User: My helical minibinder covers a mostly helical surface of ribonuclease P protein component 3, where hydrophobic side chains lie among lysines and arginines.

Target: MNFYDFHIHSQFSEGGSSIEDITKRANLLGFKGICIAENLKNLNKIKSLRKNVLEVSEKMGIAILIGFEAETAEELKKLVGVRREYDVLLVKGYDLDLNRKAVQTKEVDILTHPEFNRKDSGFNHVMARLASKNNVAIEINFREILTSSKNTRSYICHNIRENIRLCKKFKVPLIISSGAVSHWQLKDPKILMSMGCLLDLELNEAKKALSETPMNIIKMIKERQSKEWIRPGVKIVR

Starting binder: SEEELDRLMRELASLVREARASNDLKEMDEIEIEVFSRIMMIVKLVGASEEDKNQLMDIFLDANLEKVEEVERQEANQ

Structure prediction before any mutation:
Amino acid sequence: MNFYDFHIHSQFSEGGSSIEDITKRANLLGFKGICIAENLKNLNKIKSLRKNVLEVSEKMGIAILIGFEAETAEELKKLVGVRREYDVLLVKGYDLDLNRKAVQTKEVDILTHPEFNRKDSGFNHVMARLASKNNVAIEINFREILTSSKNTRSYICHNIRENIRLCKKFKVPLIISSGAVSHWQLKDPKILMSMGCLLDLELNEAKKALSETPMNIIKMIKERQSKEWIRPGVKIVR
Amino acid sequence: SEEELDRLMRELASLVREARASNDLKEMDEIEIEVFSRIMMIVKLVGASEEDKNQLMDIFLDANLEKVEEVERQEANQ
């Protein structure tokens, strides 16, 4: 089974590791592909980033996707406007209005940790219906749990469990990621699956969150980037 | 049973100590998998409450966090 980690930060953003070090670690752990999440301010560097990514991907034999993580509604609007220039569109979860906009936006692939830095879950049944309709995946982020204090961890886990319950009820795709800010924080897929199970996922659901959900996002990327694709069954350019 | 749970908890603590003592990433990864295997056995066997699952999470994550922080600190000092 092919496993993916779609939320990793390199030294080009909030992380401390090179793309090469991250990719070596991901390859050792048996991941088939990864996504490096970048800030919008680095969009002007996309050409050099793609060159670096392609070099490392060819050397290591592992797929490397370039994602951008919107942190405001303005950033989200800008990234939607240039949707074909990168692979994965993430929205940084925490702000309720932004969380809501993310699940309303069909171009968004992932709403990250909607409960982050909140007392509540940051997510509700209306948002779950919208996420399901728009095929927006809701993230379970390992780093949020890893770096939490004991005083807040049970609280964070409770909120994640509530979001999982809603996603299961409304058939919202779930994605599990490391959230790594260094290559040391990447985790074996079995560990990530087990964390999901401690958060009340069934084992098959945890597997889908590391394989099927990322693979469906990759499929949508390929459809979006076809030069000749306008909509199913229609081609204009030869 | 309480006796079986106590034994599994002691085995878990021993595996966590072994992971913290390791300096080899592959060895650490393998021990971490064994740690989570024991955690899942405990949860399934005794039907752990939400609070018990949180405690099991805490045991692993606190030990793992200390190791990750130490390695990151060592790399930053190079």

Model: No binder here has been made or tested; structures and binding effects alike are predicted.

User: Does M40L enhance binding?

Model: Yes, it enhances predicted binding. In the binder's second helix, leucine keeps methionine's contacts with target S194 and L198 but loses C197. A less flexible hydrophobe may suit this patch. This mutant becomes the parent sequence.

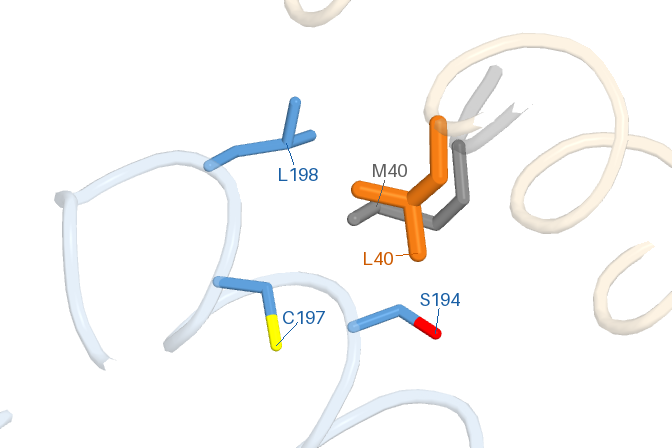
M40L beside target S194, C197 and L198, with the old side chain gray, the new orange and target residues blue. Throughout, dashed lines are the polar contacts of just the one model drawn; the description keeps to bonds found in a majority of the models.

User: Is the binder improved by F60Y, L61A and V68I?

Model: It appears so; modelled binding improves greatly. Along the third helix, Y60 packs against target F142 and L146 and hydrogen-bonds to K187, where phenylalanine only grazes F142. A61 retains just target L146, while I68 adds W184 to its Q185 contact. All three carry forward, their individual contributions unresolved.

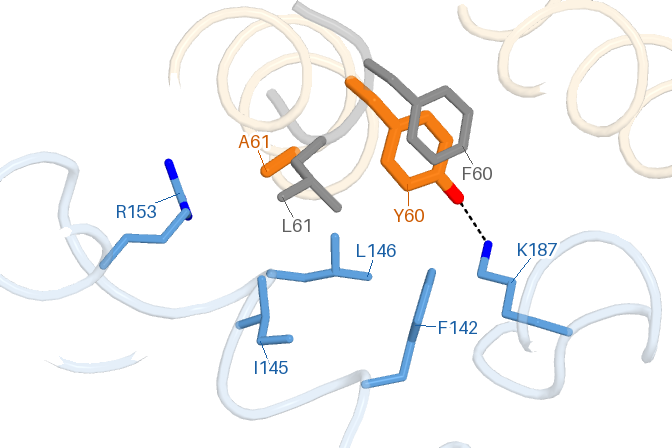
L61A and F60Y with target F142, I145, L146, R153 and K187.

User: Is Y60F predicted to strengthen or weaken binding?

Model: To weaken it greatly. Phenylalanine still meets target F142, but trades L146 for I191 and M195 and loses the K187 hydrogen bond. This reversal isolates the hydroxyl, suggesting that its bond matters. Y60 stays.

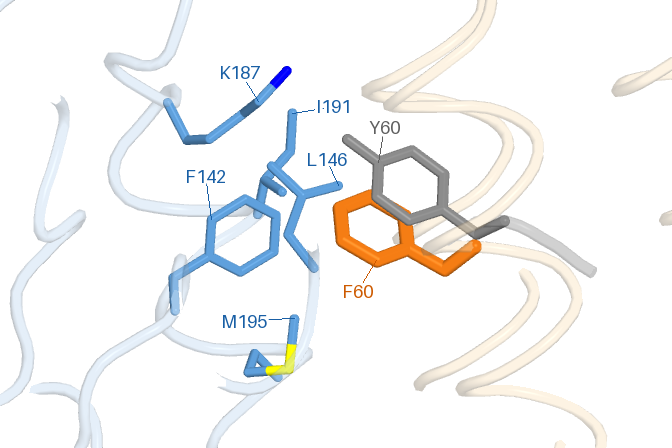
Y60F with target F142, L146, K187, I191 and M195.

User: How's binding affected by E32P, F36W and L40V?

Model: Very negatively, in the prediction. Proline forfeits the salt bridge to target K187 and may distort the second helix. Tryptophan keeps phenylalanine's partners, while the shorter valine no longer reaches target L198. None is kept.

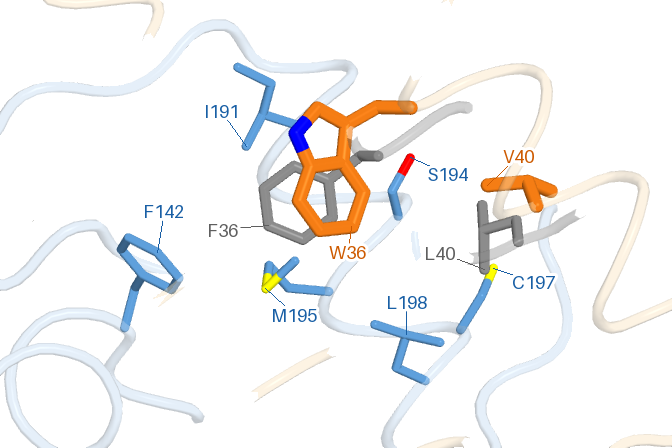
F36W and L40V against target I191, S194, M195 and L198.

User: What do N54S and Y60W do to affinity?

Model: They lower predicted affinity sharply. Serine loses asparagine's hydrogen bond to target R161; tryptophan touches target F142 and I191 without bonding to K187. Either loss could contribute, and the parent sequence stands.

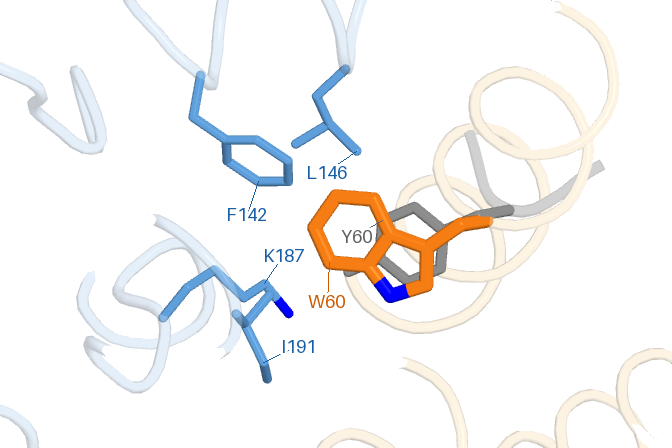
Y60W near target F142, L146, K187 and I191.

User: Do E50N and V71L enhance binding?

Model: No, they reduce computed binding and are dropped. Asparagine still touches target R161 but gives up glutamate's salt bridge there and its hydrogen bond to H158, a plausible cost. Binder position 71 contacts target W184 either way.

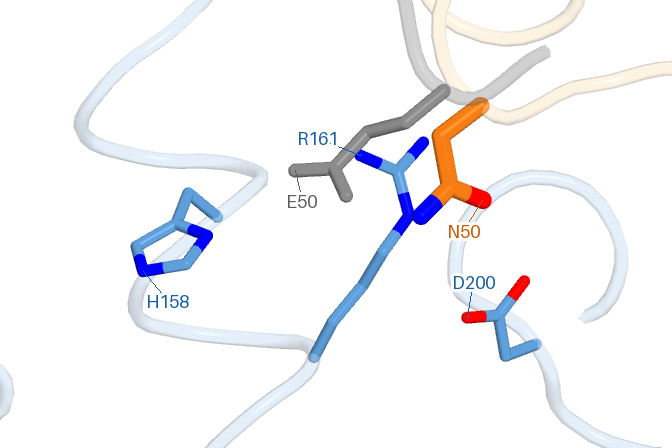
E50N with target H158, R161 and D200.

User: Is the binder improved by A61Y?

Model: It appears not; predicted binding worsens greatly. Tyrosine reaches beyond target L146 to F142, I145 and R153, but binder M57 loses target I145 and C157. The ring may crowd its neighbors, and it is not retained.

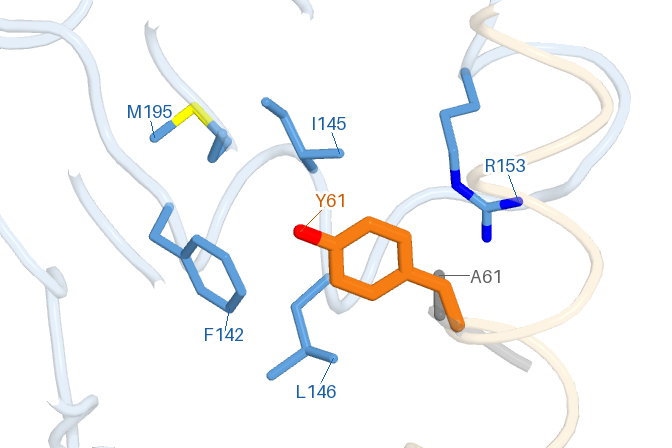
A61Y among target F142, I145, L146, R153 and M195.

User: Are E32Q and F36Y predicted to strengthen or weaken binding?

Model: To weaken it substantially. Neutral glutamine loses the salt bridge to target K187. Tyrosine keeps target S194 but leaves I191, M195 and L198 for K190, perhaps because its hydroxyl suits that hydrophobic patch poorly. Neither carries forward.

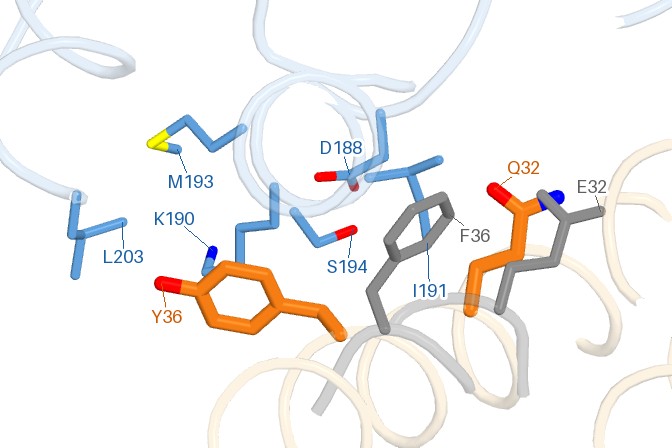
F36Y and E32Q near target D188, K190, I191 and S194, with the old binder overlaid on the new pose.

User: How's binding affected by E50H and A61L?

Model: Positively, as modelled. Histidine gives up the salt bridge to target R161 and the bond to H158, but still lies against R161 and hydrogen-bonds to D200, an acid that glutamate would tend to repel. Leucine adds target R153 to its L146 contact. Either edit could be responsible, and both enter the parent sequence.

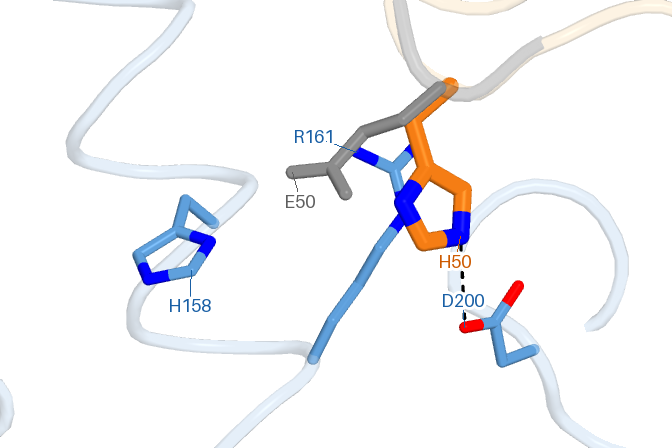
E50H with target H158, R161 and D200.

User: What do E32Q, H50Q and L61Q do to affinity?

Model: They lower expected affinity steeply. Q32 loses the salt bridge to target K187, though Q50 preserves the hydrogen bond to target D200. Q61 sets a polar amide against target I145 and L146, probably a poor match. All are discarded.

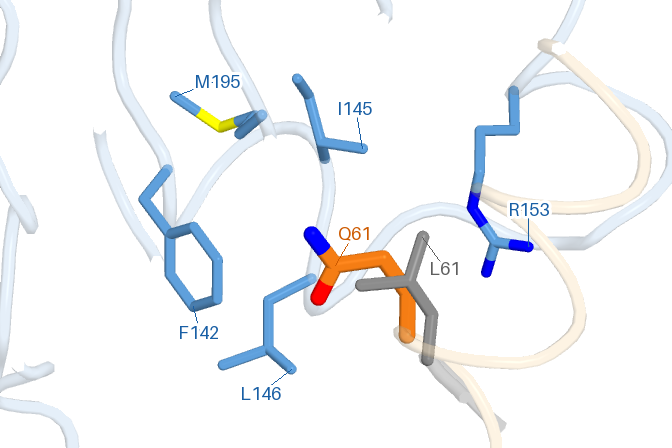
L61Q among target F142, I145, L146, R153 and M195.

User: Does the mutant with I33M, V71A and E75D enhance binding?

Model: No, it greatly reduces predicted binding. Methionine keeps target K190 and I191 but loses D188. A71 and D75 both still touch target W184, with aspartate preserving the hydrogen bond. These modest contact changes don't explain so large a drop. The parent sequence stays.

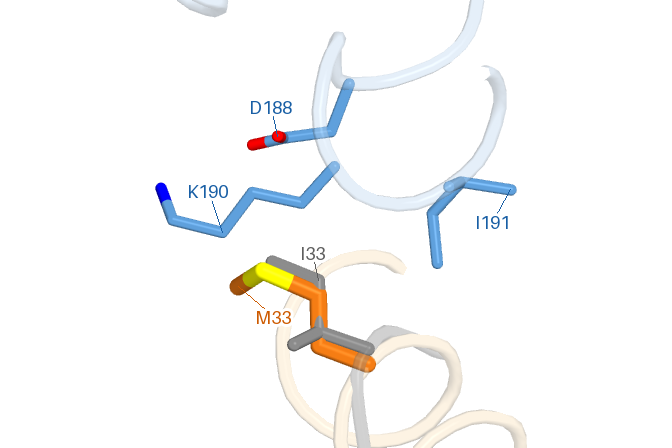
I33M beside target D188, K190 and I191.

User: Is the binder improved by I33F and E72A?

Model: It appears not; modelled binding is far worse. Phenylalanine holds only target K190, losing D188 and I191. Alanine still touches target W184 but cannot make glutamate's hydrogen bonds to S182 and Q185. Binder Y60 also loses its bond to target K187, so the damage may spread. Neither edit is kept.

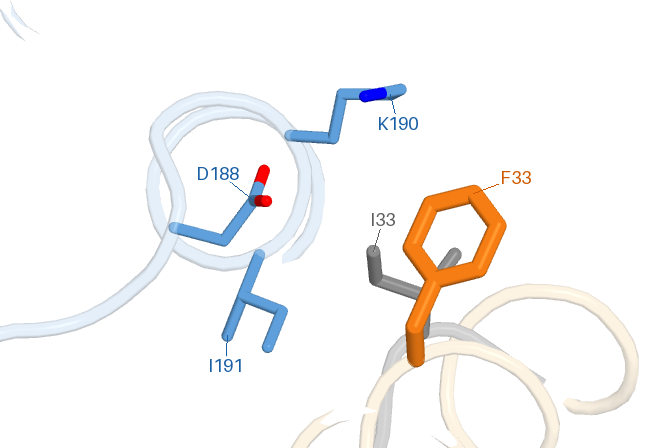
I33F beside target D188, K190 and I191.

User: Is E32K predicted to strengthen or weaken binding?

Model: To weaken it severely. Contact with target I191 persists, but a positive charge now sits beside K187 in place of a salt bridge. This lone edit suggests that charge pairing matters here, consistent with the other mutants lacking this glutamate. E32 stays.

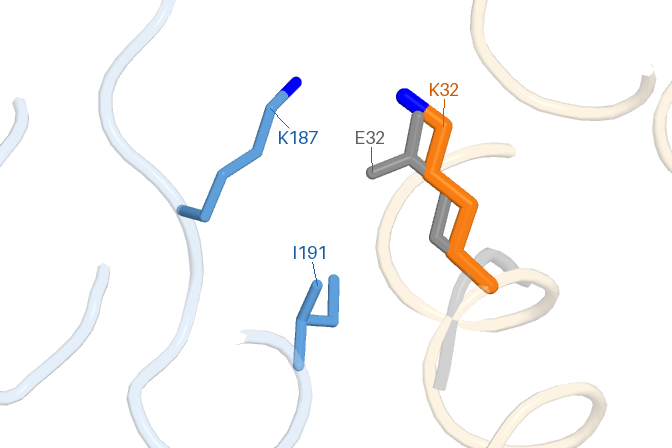
E32K with target K187 and I191.

User: How's binding affected by D62A and E72A?

Model: Very negatively, by prediction. A62 loses salt bridges to target K150 and R153, and A72 loses hydrogen bonds to target S182 and Q185. These links probably help anchor the third helix, though their effects aren't separated. Both acids stay.

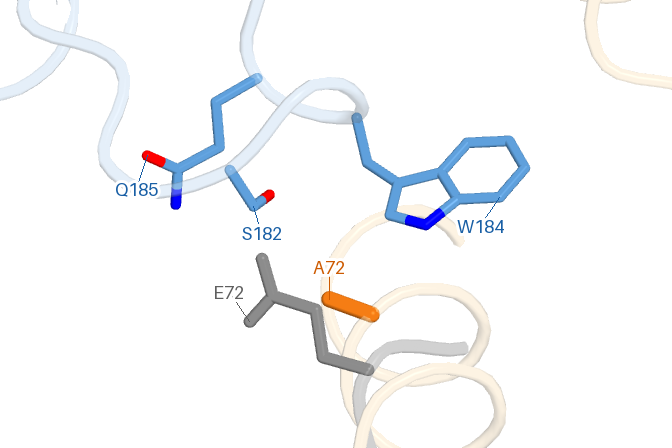
E72A near target S182, W184 and Q185.

User: What do D29N and V71L do to affinity?

Model: They raise predicted affinity, and both are kept. Asparagine exchanges a salt bridge with target R25 for contact with target L29 and a hydrogen bond to D188; a neutral amide may sit more comfortably beside that acid. Leucine, like valine, rests against target W184. Since V71L appears in both a gain and a loss, its own effect is uncertain.

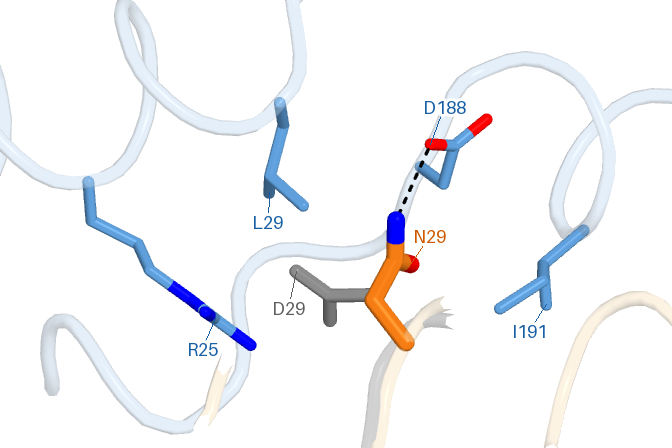
D29N with target R25, L29, D188 and I191.

User: Which design comes out best?

Model: The one carrying D29N, M40L, E50H, F60Y, V68I and V71L, with position 61 back at leucine. It is predicted to bind far better than the start, through a confidently modelled interface.

Final binder: SEEELDRLMRELASLVREARASNDLKEMNEIEIEVFSRILMIVKLVGASHEDKNQLMDIYLDANLEKIEELERQEANQ

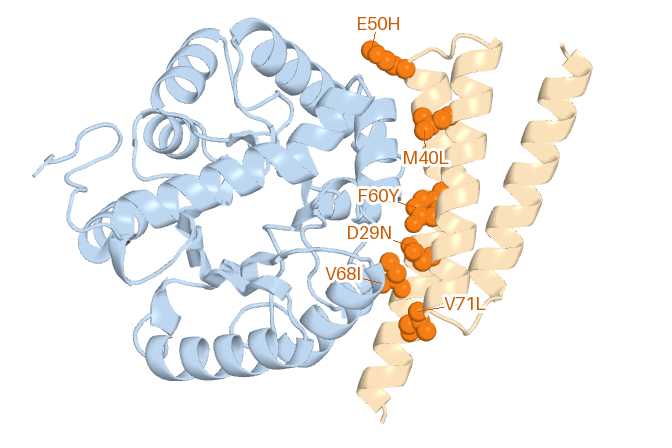
The final complex, with the target pale blue, the binder pale orange and side chains differing from the start as orange spheres.

User: What does this target want from a binder?

Model: The predictions most clearly favor polar partners for target K187: glutamate at binder position 32 and tyrosine's hydroxyl at 60. They also favor leucine at 40, which joins binder I33 and F36 in covering the surface around target I191, M195 and L198.

On the less direct evidence of combined edits, they favor keeping I33 and F36, acids at 62 and 72, and hydrogen-bonding N29 and H50 opposite target D188 and D200. Aliphatic side chains at 68 and 71 are accommodated near target Q185 and W184.

They disfavor a positive charge at 32, phenylalanine at 60 and bulky tyrosine at 61, where alanine and leucine both appear in improved mutants. Proline within the second helix and added polarity at 36 or 61 also look best avoided, although those edits never appear alone.